A binder at this site on 8-oxo-dGTP diphosphatase had to cope with a chemically mixed surface. Lysines and arginines lay among glutamates, so a charge that suited one neighbor could repel the next, while aliphatic and aromatic side chains on the strands and loops offered nonpolar surface to cover. The starting point was a helical minibinder of 93 residues. All structures and binding outcomes here were computed, and none was tested by experiment.

Target sequence: MKKVINVVGAIIFSDNKILCAQRSEKMSLPLMWEFPGGKAEKNEIEKDALIREIREEMKCDLIVGDKVITTEHEYDFGIVRLTTYKCTLNKELPTLTEHKSIEWLSINELDKLNWAPADIPAVNKIMTEG

Starting binder sequence: NLTEPERVRMLAEEAREALRRVLSSPDAEEKARRLIRAVRGNRKLAQAAREALEEFRETGDPEDGVEEGGYLIFEQDSDDLEELLRAIEEVEQ

Trial 1 made the replacements L72N and D79N. Binder Leu72, on helix 4, had rested against target Lys39, and binder Asp79, on helix 5, had formed a salt bridge with target Lys26. The variant's predicted grip on the target was far looser than before, and it could not be placed reliably. One replacement removed nonpolar cover from a lysine's hydrocarbon chain and the other removed a countercharge, so either could have been responsible.

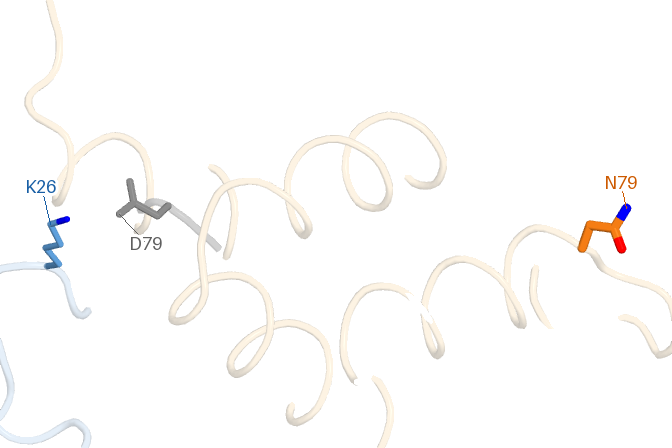
D79N near target Lys26, with the variant laid onto the earlier design's pose, the old side chain in gray, the new one in orange and target residues in blue. Each close-up shows one of several predicted models, with close polar atoms joined by dashes; the description keeps to bonds found in a majority of the models.

Trial 2 tested R43L alone. Binder Arg43, on helix 3, had lain against target Glu56 and formed a salt bridge with it. Relative to the running best, R43L was predicted to bind far worse. No dependable binding arrangement emerged. Leucine is shorter than arginine and cannot pair with a carboxylate, which suggested that the charge pair helped anchor this helix.

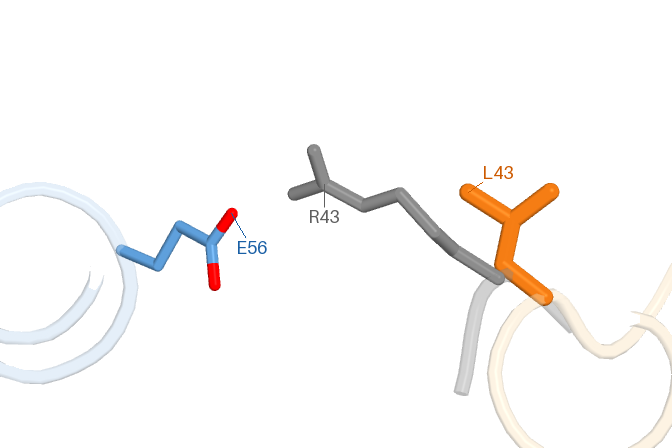
R43L beside target Glu56.

Trial 3 combined E68S and F74I on helix 4. Binder Glu68 had formed salt bridges with target Lys3 and Lys39, while binder Phe74 had nestled among target Ser28, Leu29, Tyr75 and Phe77, with a backbone hydrogen bond to Ser28. The pair was strongly unfavorable for predicted binding.

The new serine only grazed target Lys3. The isoleucine kept target Phe77 but lost the ring's other neighbors, and its backbone bonded to target Arg23 instead. Elsewhere, binder Glu55 parted from target Lys3 and binder Tyr71 from target Val7. Lost charge pairing and lost aromatic surface probably outweighed the few contacts gained, though their shares could not be separated.

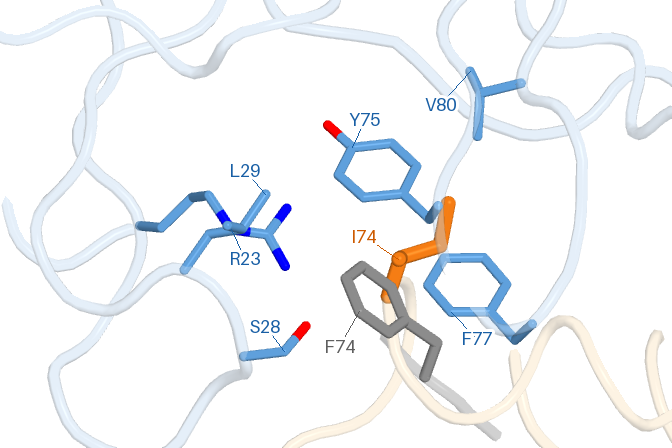
F74I among target Arg23, Ser28, Leu29, Tyr75, Phe77 and Val80.

Trial 4 paired Y71E with D79S. Binder Tyr71, on helix 4, had covered target Ile5, Val7, Lys39, Phe77 and Val80, and binder Asp79 had paired with target Lys26. According to the prediction, the replacements made the binder much worse at holding the target, and its position became uncertain. Burying a carboxylate in a largely nonpolar patch is costly, although the missing salt bridge may also have contributed.

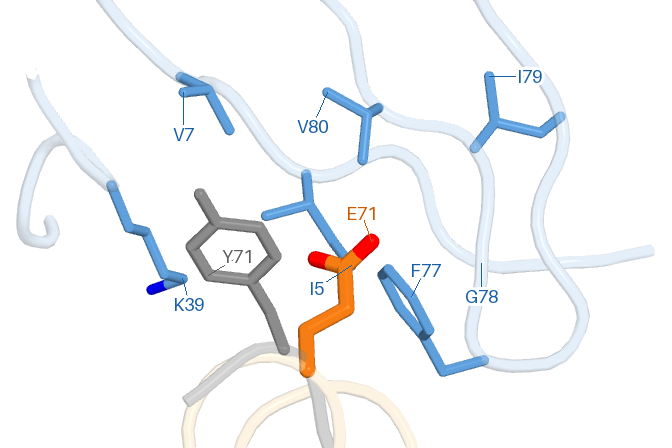
Y71E, laid onto the earlier design's pose, with target Ile5, Val7, Lys39, Phe77 and Val80 among the residues drawn.

Trial 5 introduced E68D and D77L. Binder Glu68 had bridged target Lys3 and Lys39, and binder Asp77, in the loop after helix 4, had leaned on target Lys26. With these replacements, the modelled interaction was severely undermined, leaving no trustworthy complex. Aspartate keeps glutamate's charge but is a methylene shorter and may not have reached both lysines. The leucine also took a polar, acidic group away from target Lys26.

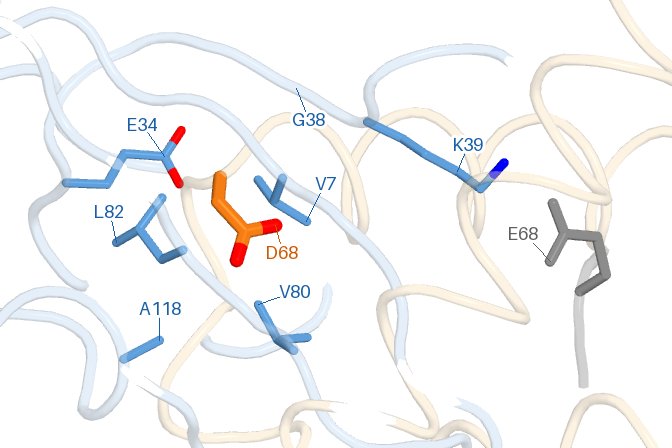
E68D, laid onto the earlier design's pose, with target Val7, Glu34, Lys39 and Val80 among the residues drawn.

Trial 6 made the single replacement E67W on helix 4. Binder Glu67 had lain along target Lys3 and hydrogen-bonded to its backbone. E67W amounted to a large downgrade to predicted binding, and the variant found no convincing placement. A bulky indole probably could not reproduce that hydrogen bond and may have crowded the target's N-terminal segment.

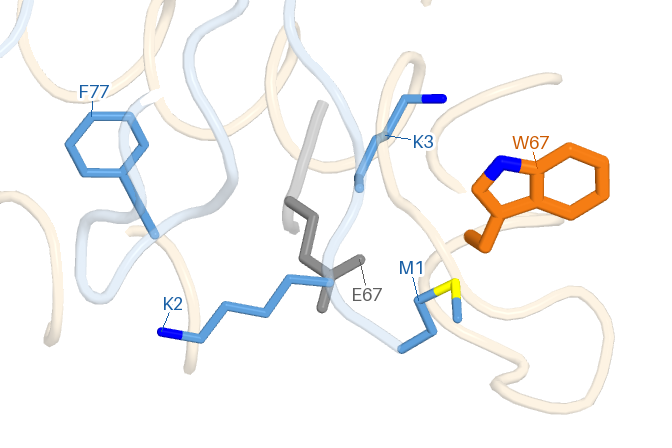
E67W, laid onto the earlier design's pose, near target Met1, Lys2, Lys3 and Phe77.

Trial 7 combined E58N with E68D. Binder Glu58, on helix 3, had formed a salt bridge with target Lys42, and binder Glu68 with target Lys3 and Lys39. The variant's computed grip was much looser than before, with no well-defined bound position. Every variant that shortened binder Glu68 had now fared badly, which hinted that reach mattered there. Each had carried a second replacement, however, here one that removed the charge facing target Lys42.

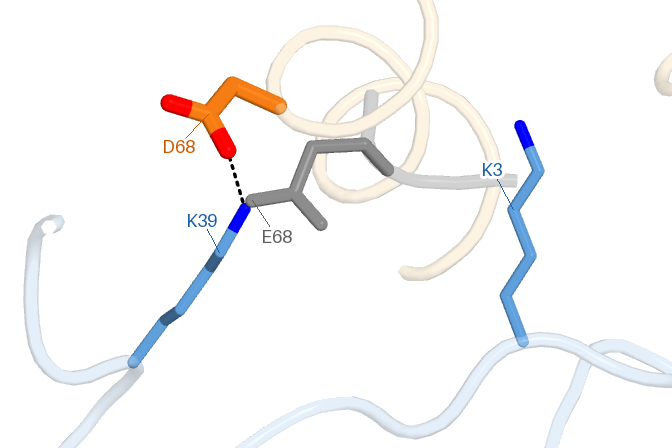
E68D with target Lys3 and Lys39.

Trial 8 tried A12Q on helix 1 and E89Q on helix 5. Neither binder Ala12 nor binder Glu89 had been in steady contact with the target. Relative to the running best, the variant was expected to bind far worse, and it could not be positioned with confidence. The contacts did not explain this result.

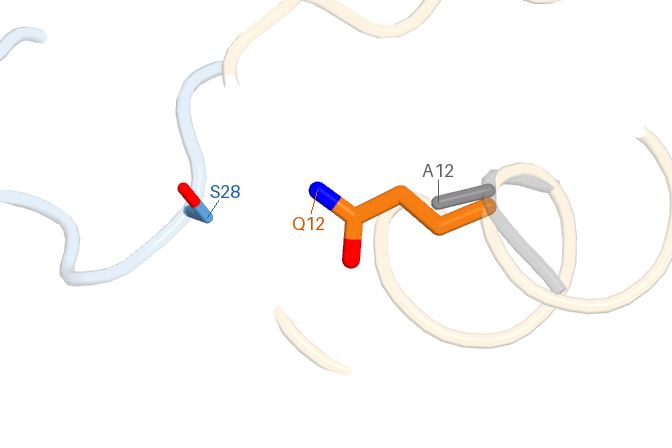
A12Q, laid onto the earlier design's pose, near target Ser28.

Trial 9 brought together E51V and Q76M. Binder Glu51, on helix 3, had formed a salt bridge with target Lys39 but also sat close to the like-charged target Glu41. Binder Gln76, in the loop after helix 4, had brushed target Lys26 and Met27. The pair was favorable for predicted binding, and both replacements entered the running best.

The valine touched target Lys39 only lightly, the methionine skimmed target Lys26, Met27 and Ser28, and binder Gln47 no longer lay against target Glu41. Relief from repulsion may have been worth more than the salt bridge, especially as binder Glu68 offered target Lys39 another partner. The methionine could also have contributed.

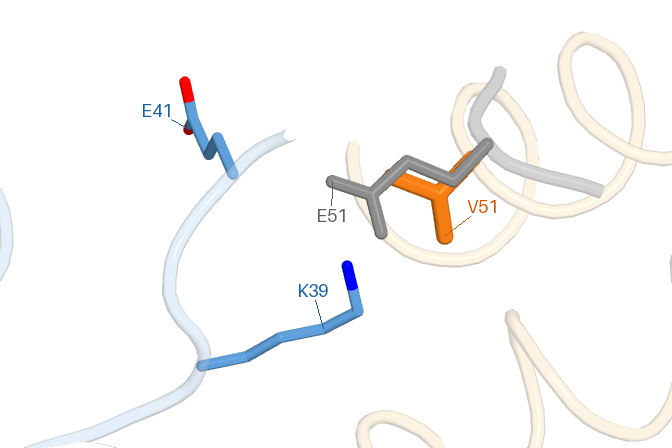
E51V beside target Lys39 and Glu41.

Trial 10 tested E4M on helix 1, where binder Glu4 had rested against target Lys26. According to the prediction, E4M made the binder better at holding the target, and it was carried forward. The methionine kept that contact, binder Val51 settled against target Glu41, and binder Glu58 lost some packing with target Lys42. A flexible nonpolar chain may have suited the lysine's hydrocarbon stem, while also removing an acid from the vicinity of target Glu25.

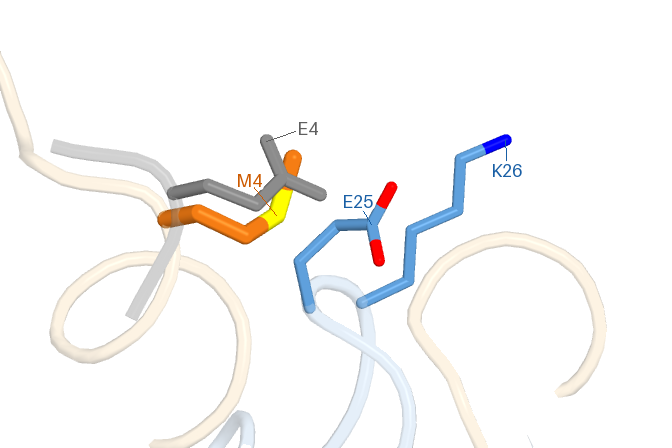
E4M near target Glu25 and Lys26.

Trial 11 made the replacement M76V. In the running best, binder Met76 had only glanced off target Met27. Due to M76V, the predicted interaction was badly undermined. The valine made no lasting target contact, binder Val51 left target Glu41, and binder Glu55 left target Lys3, although binder Arg9 gained a salt bridge with target Asp76. So light an original contact hardly explained the drop. A β-branched residue may have altered the loop's shape and shifted the binder as a whole.

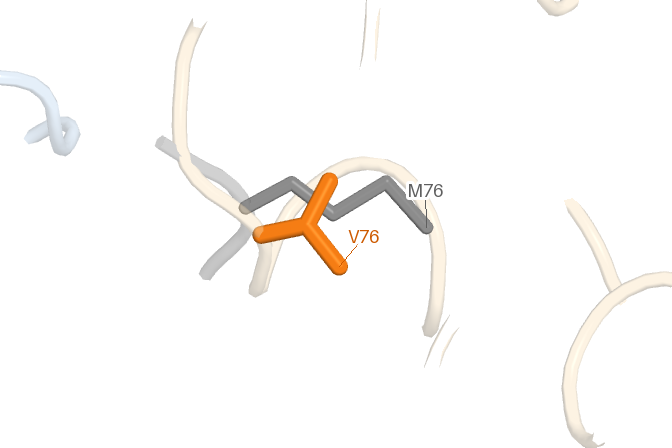
M76V, with no target residue close enough to be drawn.

Trial 12 paired K44R with D77Y. Binder Lys44, on helix 3, had formed a salt bridge with target Glu98, and binder Asp77 had lain against target Lys26. Together they represented a large downgrade to modelled binding, with no credible docked arrangement. Arginine preserved the charge, so suspicion fell more on the tyrosine, which, like the earlier leucine, put a larger neutral group in place of the loop's acid. Neither replacement was isolated.

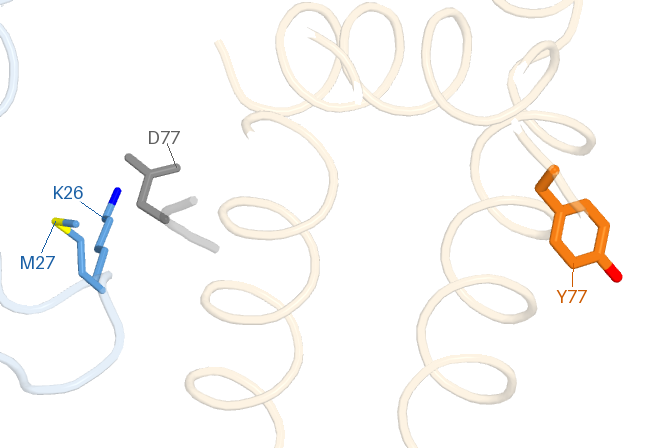
D77Y, laid onto the earlier design's pose, near target Lys26 and Met27.

Trial 13 tested P5R on helix 1, where binder Pro5 had sat against target Pro30. The variant's predicted grip was about as tight as before, and the running best stayed unchanged. The arginine also lay against target Pro30, so its aliphatic stem probably supplied a similar contact while its charge found no partner.

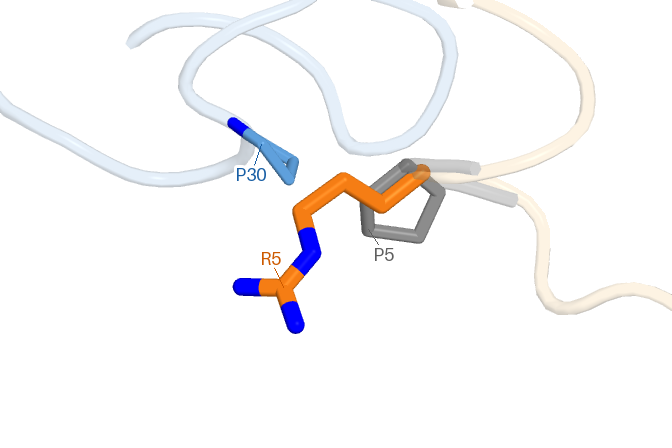
P5R beside target Pro30.

Trial 14 combined A12Q with G70A. Binder Ala12 had made no steady target contact, and binder Gly70, on helix 4, had only grazed target Phe77. Relative to the running best, the variant was predicted to bind better, and both replacements were kept.

The glutamine hydrogen-bonded to target Ser28, and the alanine's methyl group pressed against target Phe77. Alanine also favors a helix more than glycine does. These gains apparently outweighed binder Arg43 nearing the like-charged target Arg52 and binder Glu55 losing packing with target Lys3. Since A12Q had also appeared in trial 8, its effect seemed to depend on the accompanying replacements.

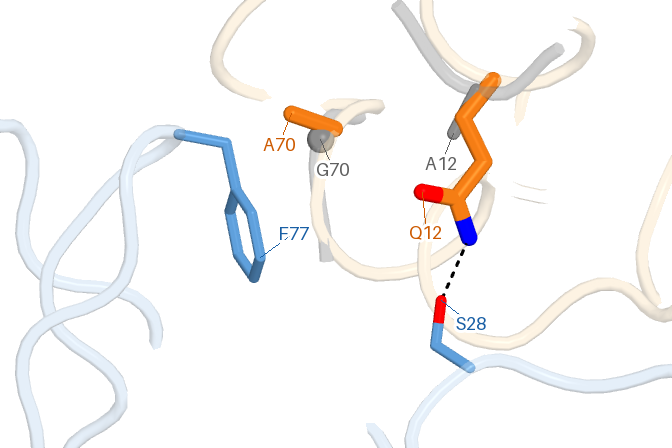
G70A and A12Q with target Phe77 and Ser28.

Trial 15 introduced Y71L and E75G on helix 4. Binder Tyr71 had covered the patch around target Ile5, Val7, Phe77 and Val80. Binder Glu75 had formed a salt bridge with target Arg23 while lying near the like-charged target Glu34. The combination was highly unfavorable for predicted binding and gave no reliable complex. Leucine, though nonpolar, may have been too small to replace the ring, and glycine both removed the salt bridge and could have loosened the helix.

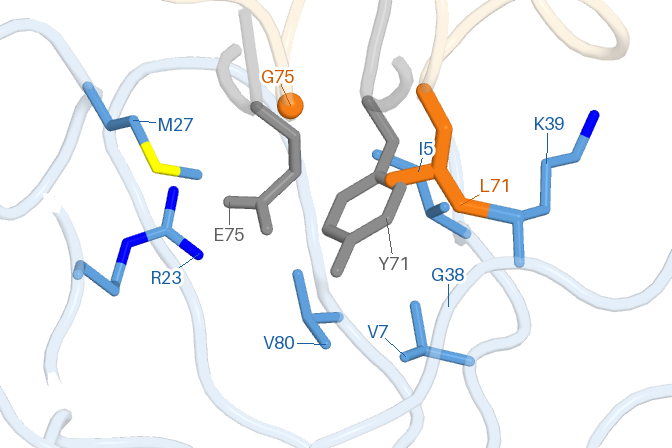
Y71L and E75G, laid onto the earlier design's pose, with target Ile5, Val7, Arg23, Lys39 and Val80 among the residues drawn.

Trial 16 paired Q12L with E55D. Binder Gln12 had hydrogen-bonded to target Ser28, and binder Glu55, on helix 3, had bridged target Lys3 and Lys42. According to the prediction, the pair left the binder about equally good at holding the target, and it was not adopted.

The leucine only brushed target Ser28, while the aspartate kept both salt bridges. Binder Asp64 gained a salt bridge and a backbone hydrogen bond with target Lys3, and binder Val8 met target Lys26. The bond to target Ser28 was therefore probably either dispensable or offset by these gains.

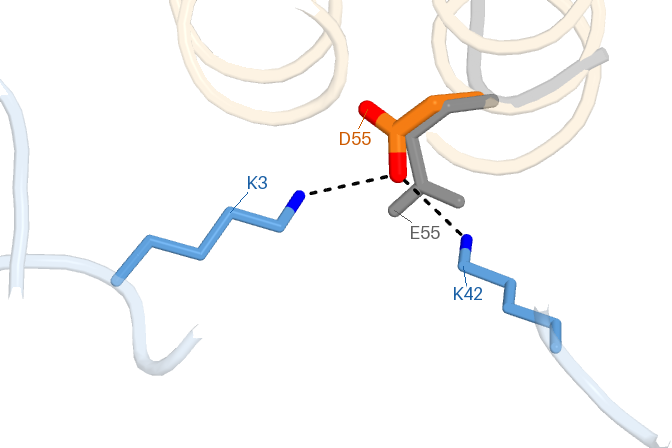
E55D with target Lys3 and Lys42.

The best design overall came from trial 14 and carried E4M, A12Q, E51V, G70A and Q76M. It was predicted to bind far better than the start, with a confidently modelled interface.

Final binder sequence: NLTMPERVRMLQEEAREALRRVLSSPDAEEKARRLIRAVRGNRKLAQAARVALEEFRETGDPEDGVEEGAYLIFEMDSDDLEELLRAIEEVEQ

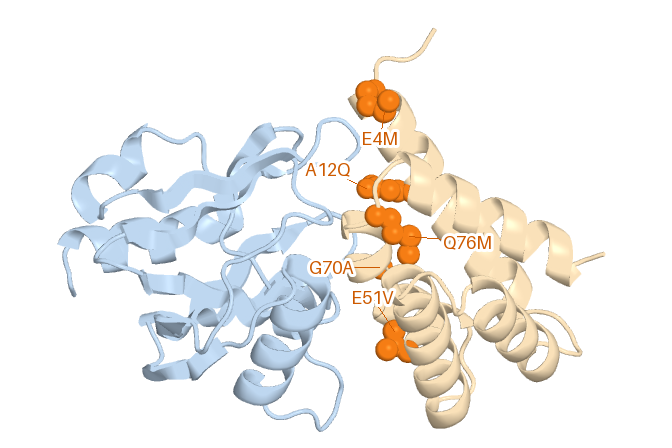
The whole final complex, with the target in pale blue, the binder in pale orange and the side chains that differ from the start as orange spheres.

The predictions favored an aromatic center on helix 4, with binder Tyr71 over target Ile5, Val7, Phe77 and Val80, binder Phe74 against target Leu29, Tyr75 and Phe77, and binder Ala70 and Leu72 alongside. Around it they favored complementary charges: binder acids at 55, 58 and 68 for target Lys3, Lys39 and Lys42, at 75 for target Arg23, and at 77 and 79 near target Lys26, with binder Arg43 and Lys44 facing target Glu56 and Glu98. Much of this rested on paired replacements or on contacts alone.

Single replacements supported methionine over glutamate at binder position 4 and warned against leucine at 43, tryptophan in place of the glutamate at 67, and valine in place of the methionine at 76. Binder positions 5, 12 and 55 appeared more tolerant. More tentatively, the predictions favored a neutral residue at binder position 51, beside target Glu41, and avoiding any shortening of binder Glu68 or loss of the rings at binder positions 71 and 74.